The binder covered a largely helical patch of its target, an ABM domain-containing protein, where nonpolar and aromatic side chains lay among charged residues and neighbouring loops.

Target sequence: MESARLDVLSGREEDFLAAFTEARPLIAVQPGFRSLELRRCLDEGRGSRFLLQVEWETLADHTEGFRRSAEYERWRTLLHPYYSPFPEVEHYGEPVLTA

Starting minibinder, 84 residues: DGKNYSVEELREIFFAIRRLARKGDPEDALKLLREIAKVAEEEAKKTDDEDERKEYKFYLKFFENLYEMVEEKREEREEAKKNQ

A model of the two together, with the target as the first chain:
């Protein structure tokens, strides 16, 4: 699972969501793409922060496939200007515990 | 004096051009994209700061990519009108 905390420019959140919706087909057509969730932070004073979680069949589908594709360059163009700072991407395995 | 555009100013210009392409005349957006890409390239050459140069190069690429995307969408809209 790919996970990234997105810090969006204050005041640009709705424009960001519209841009994200426009960009969704770029990632959704990639080999190995399974699902994507974008969640908004509920904590007071942090409404410009989002959590992106993307499920890939393999890590390489993300790191070698999508990240090296022409669609990724368009994805960056649409979304990168909204971030301050640039997000760090982390990858997580299967759950180690569930409740 | 040849006053420079900051990275923040280029970012705001990027957002303004996107708005123009969506709600206004895409031809005007395409003209502005050609001009502002040249500005981003020149700003990248002027700076001695590696971090600043990298940011200007990012915006140069973003303006170039946005140009292609706006042109492509305009062509799709024209083709859709012919098919209606």
């Amino acid at each position: 699972m790919e996970s990234a905390r997105l810090d969006v420019l204050s005041g640009r959140e709705e424009d960001f969501l519209a841009a994200f919706t426009e960009a969704r087909p770029l990632i959704a057509v990639q080999p190995g793409f399974r699902s994507l969730e974008l969640r908004r932070c509920l904590d007071e004073g942090r409404g410009s922060r989002f959590l992106l979680q993307v499920e890939w069949e393999t890590l390489a589908d993300h790191t070698e496939g999508f990240r090296r594709s022409a669609e990724y360059e368009r994805w960056r163009t649409l979304l990168h200007p909204y971030y301050s700072p640039f997000p760090e991407v982390e990858h997580y395995g299967e759950p180690v515990l569930t409740a | 004096d040849g006053k420079n555009y900051s990275v923040e100013e280029l970012r705001e210009i990027f957002f303004a051009i996107r708005r123009l392409a969506r709600k206004g005349d895409p031809e005007d957006a395409l003209k502005l994209l050609r001009e502002i890409a040249k500005v981003a390239e020149e700003e990248a050459k002027k700076t001695d700061d590696e971090d600043e140069r990298k940011e200007y190069k990012f915006y140069l690429k973003f303006f170039e990519n946005l140009y292609e995307m706006v042109e492509e969408k305009r062509e799709e809209r024209e083709e859709a009108k012919k098919n209606q």

On binder helix 1, F14 and F15 lay across a surface formed by target L9, R12, T77, P81 and Y82, while E12 and R18 made salt bridges with target R12 and E22, respectively. Binder helix 3 followed the target helix from R74 to P81 and also reached target F86. All structures and binding outcomes here came from computational prediction, and none was measured. Each mutant was compared with the baseline, the best design up to that point, and all edits were to the binder.

## Mutant 1: F58M

F58M, in helix 3, was predicted to boost binding and became the baseline. The phenylalanine had rested against target F86, and methionine did the same. A flexible nonpolar chain may have fitted more easily than a rigid ring, but the unchanged contact did not explain the gain.

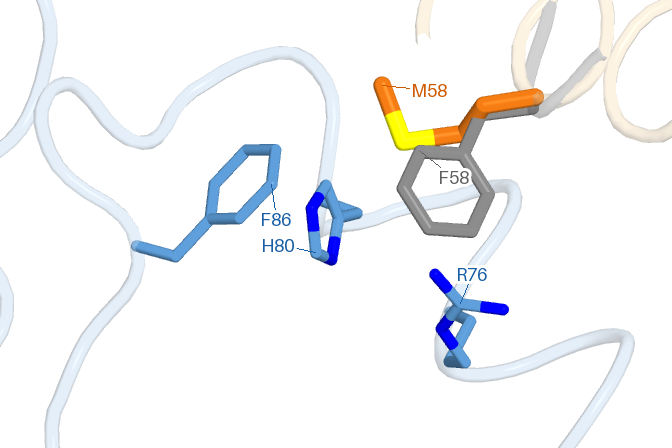
F58M near target R76, H80 and F86, with the old side chain in gray, the new one in orange and target residues in blue. Each close-up shows one of several predicted models, with close polar atoms joined by dashes; the discussion ignores those that don't recur across predictions.

## Mutant 2: F14D+F62A

F14D+F62A was expected to reduce affinity sharply and was dropped. In helix 1, aspartate kept the contact F14 had with target P81 but lost T77. In helix 3, F62 had spanned target R76, T77, H80 and P81, whereas alanine only grazed T77. Binder R18 also left target E22 and Y82 for the backbone of T77 and L78. Lost nonpolar bulk and a charge in a hydrophobic patch were both plausible causes, and the pairing could not separate them.

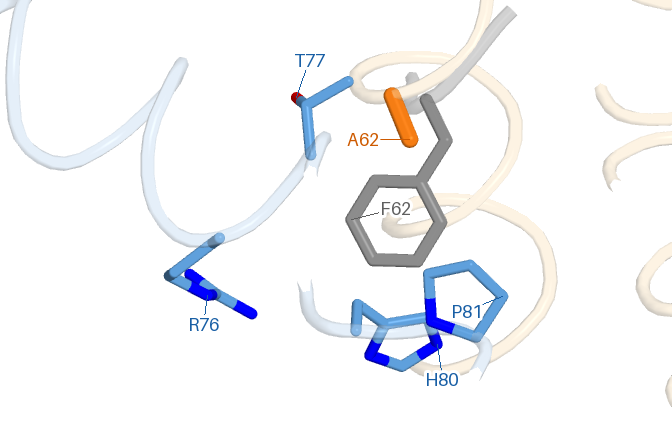
F62A beside target R76, T77, H80 and P81.

## Mutant 3: E72N

The helix 3 edit E72N was predicted to diminish binding, so glutamate stayed. E72 had formed a salt bridge with target R74, while the shorter, neutral asparagine found no lasting partner. This suggested that the charge pair helped secure the far end of the helix.

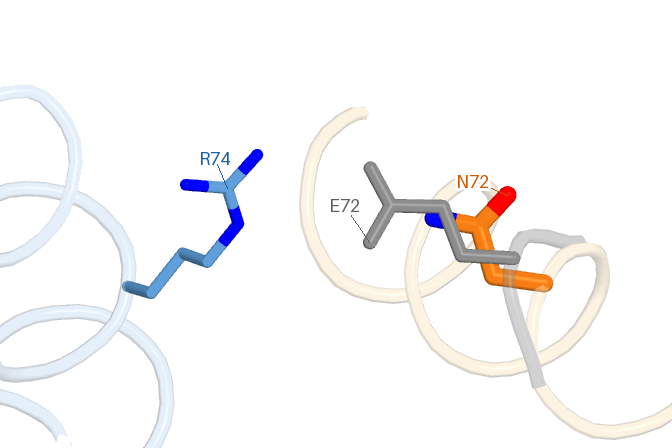
E72N and target R74.

## Mutant 4: F62Y

With F62Y, predicted affinity was essentially unchanged, and the baseline stood. Tyrosine covered target R76, T77, H80 and P81 just as phenylalanine had, so the added hydroxyl seemed to be tolerated without being useful. Binder R18 lost its hydrogen bond to target Y82 at no evident cost.

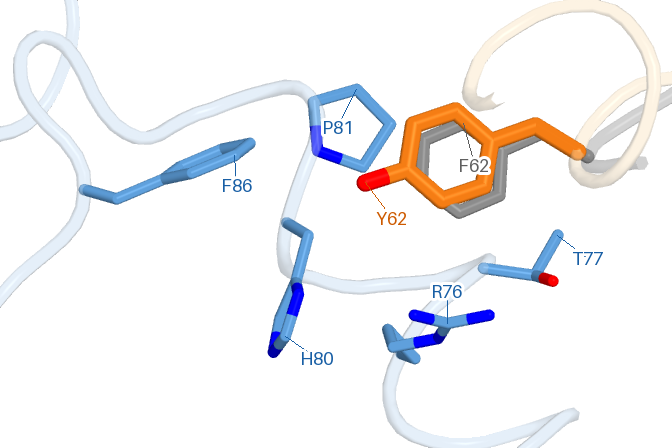
F62Y among target R76, T77, H80, P81 and F86.

## Mutant 5: M69Q

M69Q was predicted to destabilize the complex severely and was not kept. In the baseline, this helix 3 methionine lay against target R74 and L78. The mutant could not be placed reliably on the target, leaving its contacts unknown. Glutamine is similar in length but ends in a polar amide, so the site probably needed a nonpolar partner for the leucine and the arginine's hydrocarbon stem.

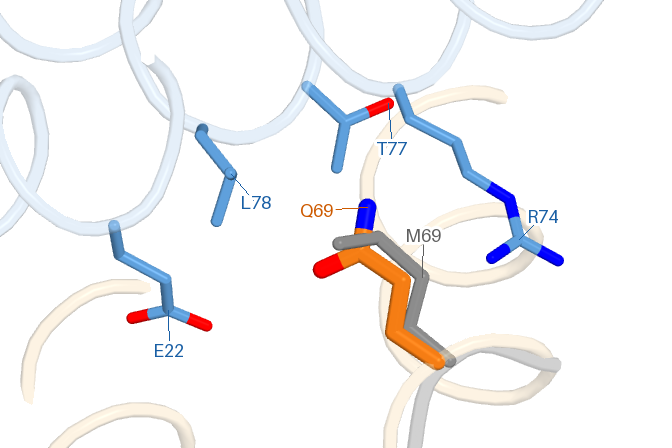
M69Q, overlaid on the earlier design's pose, with target E22, R74, T77 and L78.

## Mutant 6: F14M

F14M was expected to leave affinity about where it was, and phenylalanine remained. Methionine preserved the contacts with target T77 and P81, suggesting that another sizeable nonpolar group could stand in for the ring. Nearby, binder R18 exchanged its hydrogen bond to target Y82 for one to the L78 backbone.

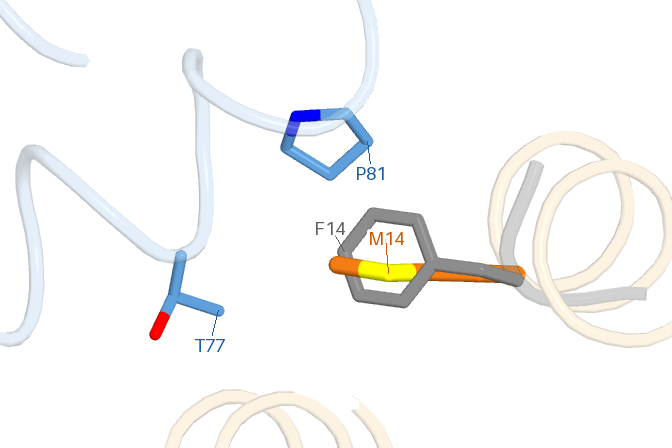
F14M against target T77 and P81.

## Mutant 7: F15H+N65F

Together, F15H+N65F were predicted to diminish binding greatly, and neither edit was carried forward. F15 in helix 1 had nestled among target L9, R12, P81 and Y82, and N65 in helix 3 had touched and hydrogen-bonded to target T77. No trustworthy arrangement emerged for the mutant complex. Histidine may have been too polar for its site, or phenylalanine too bulky beside target T77, but neither could be singled out.

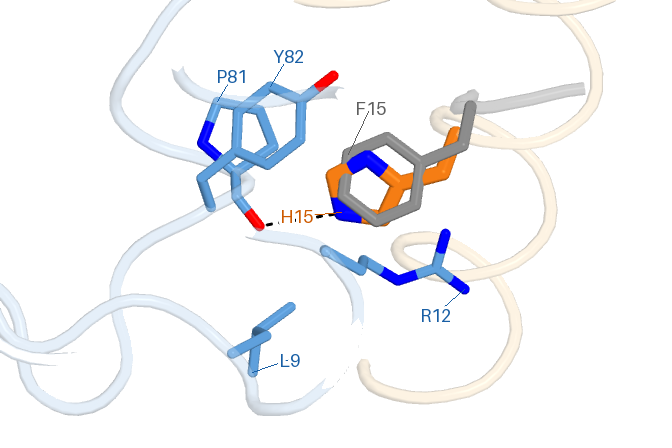
F15H with target L9, R12, P81 and Y82.

## Mutant 8: F14W+F62I

F14W+F62I was expected to enhance affinity, and both edits entered the baseline. Where F14 had touched target T77 and P81, tryptophan lay against L78, P81 and Y82 and hydrogen-bonded to the T77 backbone. Its indole offers a broader face than phenylalanine, along with an NH donor.

Isoleucine at binder position 62 kept target T77 and H80 but gave up R76 and P81 in this model. Around it, binder E55 and Y59 picked up target H80 and binder M58 reached target R76, while binder F15 lost target P81. The tryptophan contacts offered an appealing explanation, though the gain could be credited only to the pair.

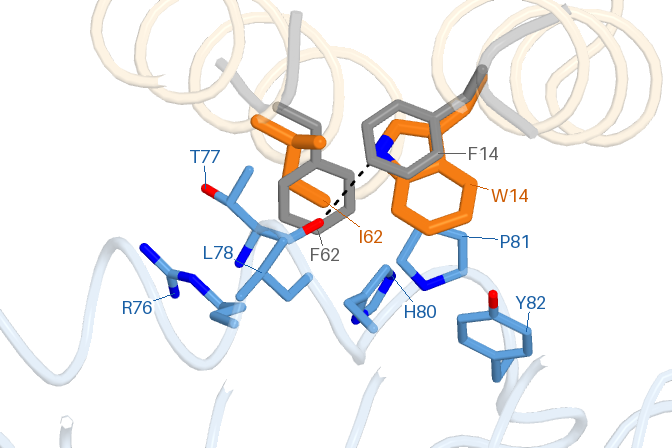
F14W+F62I amid target R76, T77, L78, H80, P81 and Y82.

## Mutant 9: P26F

P26F, in helix 2, was predicted to stabilize the complex and was carried forward. Neither proline nor phenylalanine made a persistent contact with the target, but binder R22 gained a hydrogen bond to target Y82. Replacing proline may have adjusted the binder's backbone or internal packing and so repositioned the end of helix 1, although that link was only an inference.

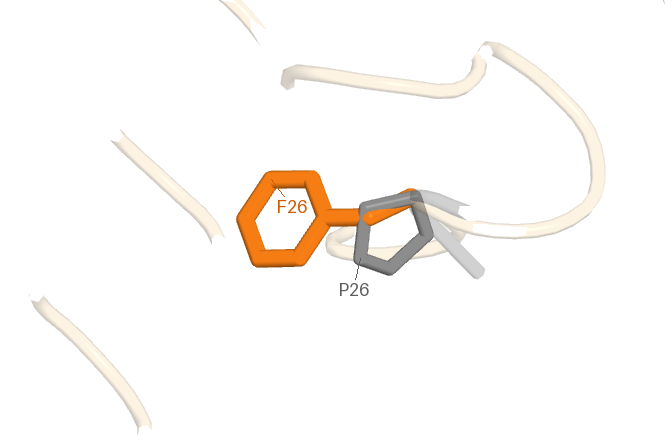
P26F, with no target residue near enough to draw.

## Mutant 10: F15D

F15D was expected to reduce affinity by a wide margin and was discarded. The ring's contacts with target L9, R12 and Y82 gave way to a salt bridge with R12. Meanwhile binder E12 lost its own bridge to that arginine, and binder R22 lost its links to target D15 and Y82. The new charge pair apparently displaced an existing one while leaving nonpolar surface uncovered. A hydrogen bond gained between binder N65 and target T77 did not make up for this.

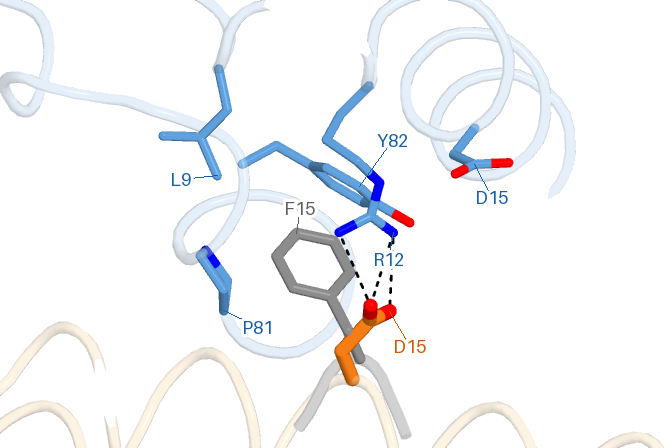
Binder edit F15D near target L9, R12, D15, P81 and Y82.

## Mutant 11: R11K+E55M

R11K+E55M was predicted to destabilize the complex, leaving the baseline in place. R11 in helix 1 had touched target L9 and hydrogen-bonded to the P81 backbone, whereas lysine bonded to the Y83 backbone. In helix 3, E55 had only brushed target H80, and methionine settled against F86. Binder M58 and I62 both lost target H80, and binder R22 lost its bond to target Y82. Looser packing around H80 may have mattered, but this mutant alone could not show which edit was responsible.

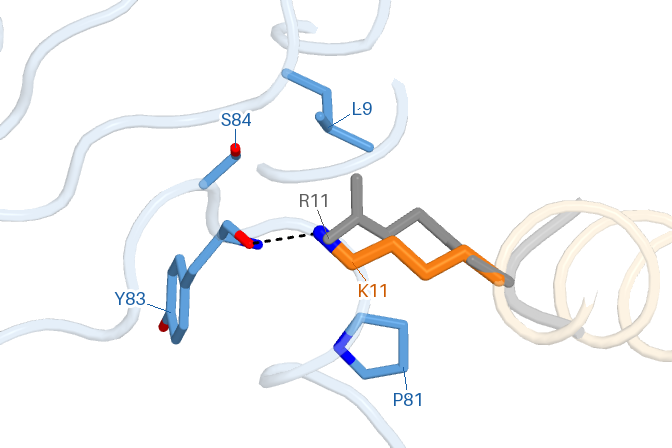
R11K beside target L9, P81, Y83 and S84.

## Mutant 12: D1S+R11K

For D1S+R11K, no appreciable change in binding was predicted, and the pair was not adopted. Binder position 1, in a loop, had no stable target contact with either residue. Lysine again traded target L9 and P81 for the Y83 backbone, and binder R22 again lost its bond to target Y82. Since those changes were tolerated here, the previous loss more likely came from E55M, alone or in combination with lysine.

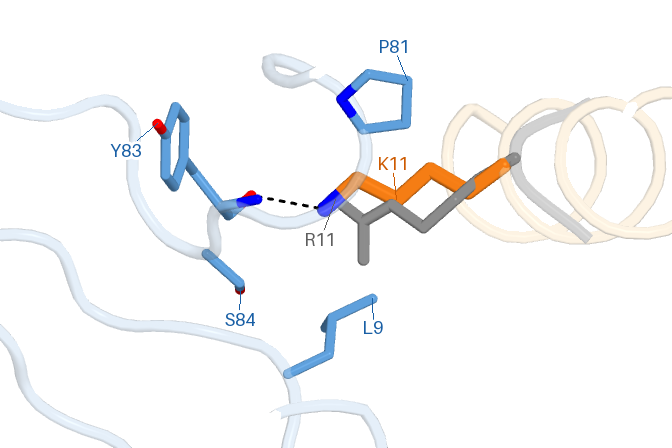
R11K in this mutant, with target L9, P81, Y83 and S84.

## Mutant 13: I17V

I17V was predicted to be neutral for binding, so isoleucine stayed. Neither side chain engaged the target from this helix 1 position, and the binder seemed to accommodate the slightly smaller branched residue.

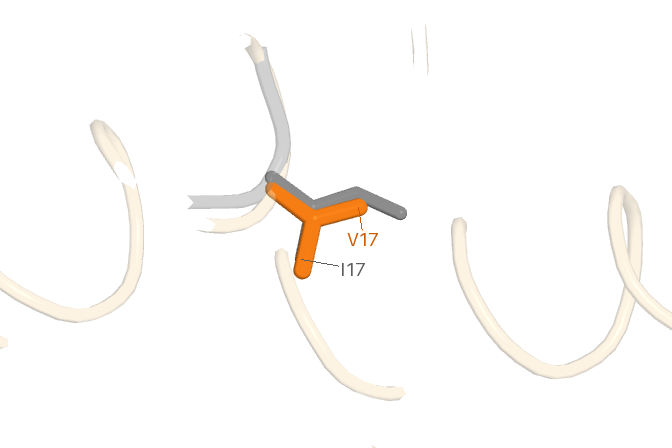
I17V, with no target residue close enough to show.

## Mutant 14: A16E

Affinity was expected to hold steady with A16E, which was set aside. Although next in sequence to binder F15, neither alanine nor glutamate held a target contact, so the added charge had no evident partner across the interface.

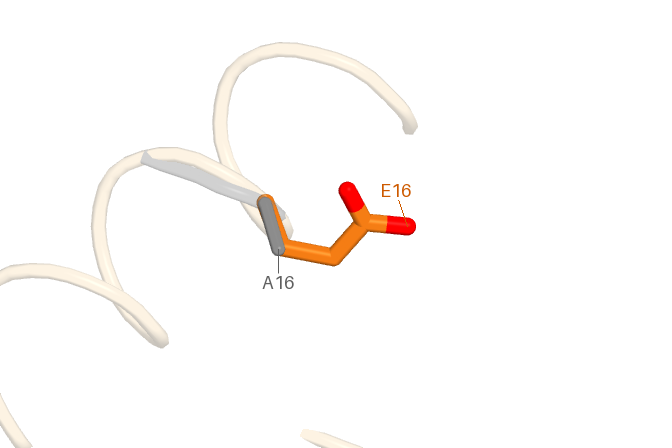
A16E, with no target residue within drawing range.

## Mutant 15: Y59M

Y59M was predicted to diminish binding, and tyrosine was retained. From helix 3, its ring had leaned on target H80 and P81, and methionine maintained neither contact. A flat aromatic face suits histidine and proline rings, which may explain why a flexible nonpolar chain was not enough.

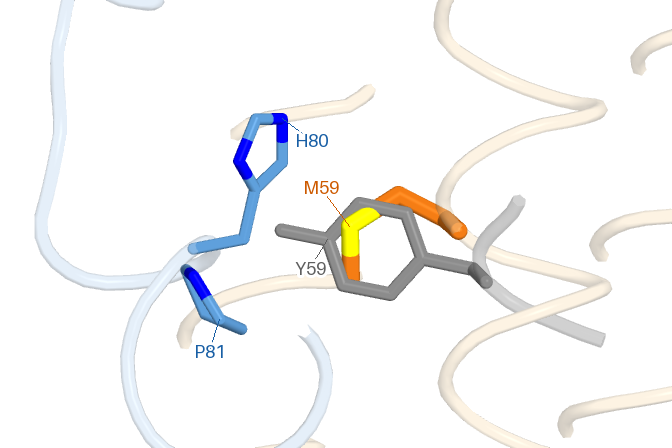
Y59M next to target H80 and P81.

## Mutant 16: M58S

M58S left the predicted stability of the complex much the same and was not taken up. Methionine's packing against target R76 and H80 was replaced by a serine hydrogen bond to R76, and binder N65 gained one to target T77. These polar contacts may have offset the lost packing. Across phenylalanine, methionine and serine, the position showed no clear need for bulk.

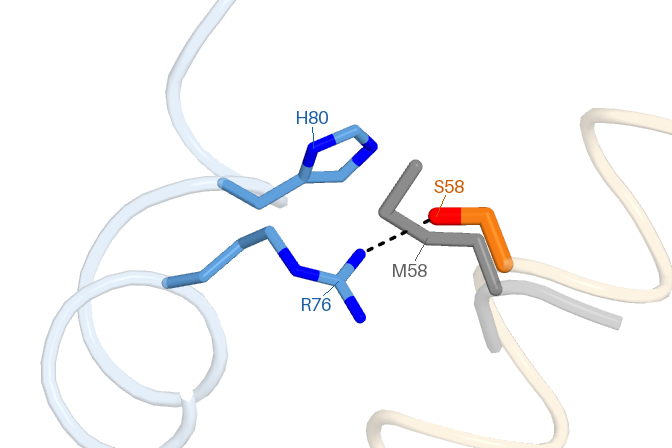
M58S with target R76 and H80.

## Mutant 17: D48K

The charge reversal D48K was expected neither to enhance nor to reduce affinity, and the baseline held. This binder loop position had no regular contact with the target before or after, consistent with its indifference to charge.

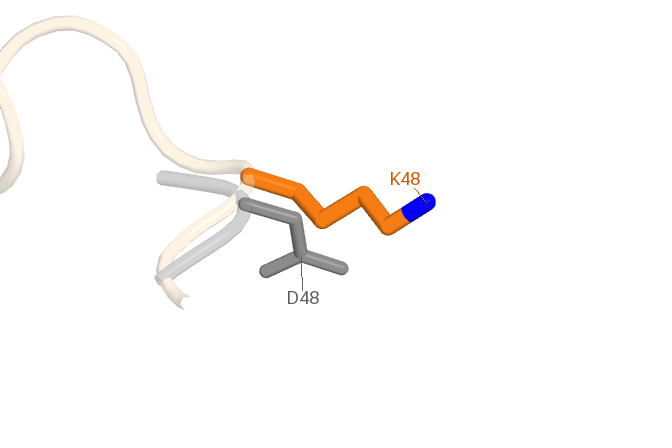
D48K, with no target residue near enough to appear.

## Mutant 18: R11L

R11L was expected to reduce affinity and was rejected. Leucine touched target L9 and P81 but could not reproduce arginine's hydrogen bond to the P81 backbone, and binder Y59 lost its contact with that proline. Binder N65 gained a bond to target T77 and binder K61 no longer sat close to the like-charged target R76, yet these changes did not compensate. Given that lysine had been tolerated, position 11 seemed to favor a long, positive side chain able to bond to the target backbone.

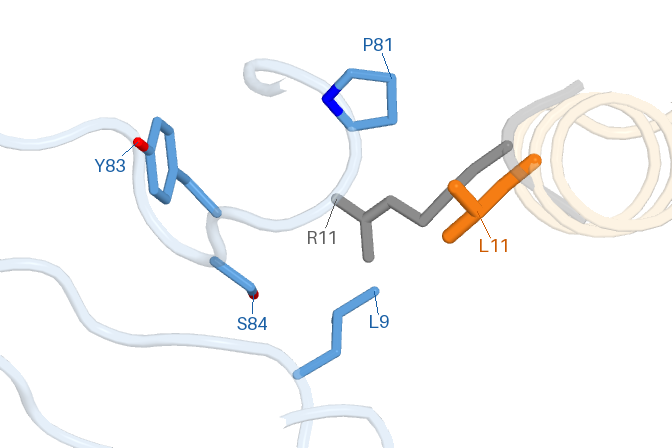
R11L near target L9, P81, Y83 and S84.

## Mutant 19: K73R

K73R was predicted to make little difference to binding and was not kept. The helix 3 lysine had scarcely reached target E22, whereas arginine formed a salt bridge with it. Binder R18 already paired with that glutamate, which perhaps left little to gain from another positive partner.

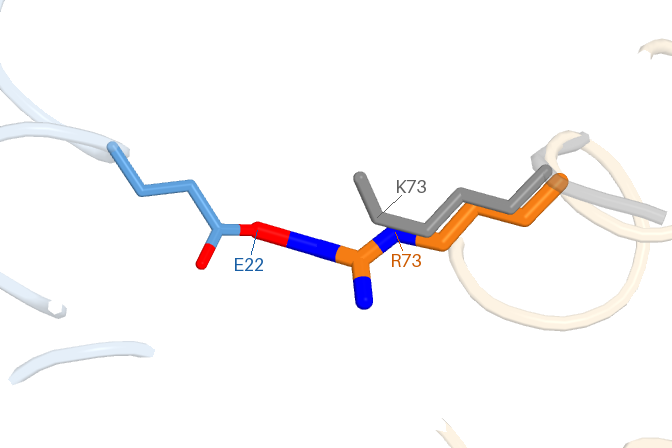
K73R and target E22.

## The final design

The best design was mutant 9, which carried F14W+P26F+F58M+F62I. It was predicted to bind far better than the starting design, and its interface was modelled with confidence.

Final sequence: DGKNYSVEELREIWFAIRRLARKGDFEDALKLLREIAKVAEEEAKKTDDEDERKEYKMYLKIFENLYEMVEEKREEREEAKKNQ

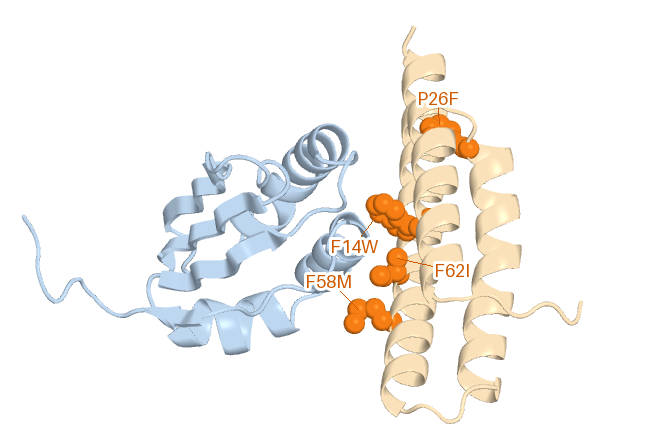
The whole final complex, with the target in pale blue, the binder in pale orange and side chains that differ from the start as orange spheres.

## What the predictions favored

The predictions favored nonpolar coverage of target T77, L78, H80, P81 and Y82, extending to L9. On binder helix 1, that meant phenylalanine at 15 and a large nonpolar residue at 14, where tryptophan did best in combination with isoleucine at 62. On helix 3, it meant an aromatic ring at 59, a substantial hydrophobic side chain at 62 and methionine at 69. Position 58 was more permissive, with methionine preferred to phenylalanine and serine about as good as methionine. Phenylalanine at 26 helped without a steady target contact.

Around this core, the favored design paired binder E72 with target R74 and offered the target backbone a positive hydrogen-bond donor from position 11. Binder E12, R18 and R22 formed salt bridges with target R12, D15 or E22, though none of those binder residues was edited directly.

The predictions argued against aspartate at binder position 15, glutamine at 69, asparagine at 72, leucine at 11 and methionine at 59, and against stripping nonpolar bulk from 14 and 62 together. F15H+N65F and R11K+E55M were also disfavored as pairs. A new salt bridge was no guarantee of better predicted binding: it added nothing evident at position 73 and could not replace the aromatic packing at position 15.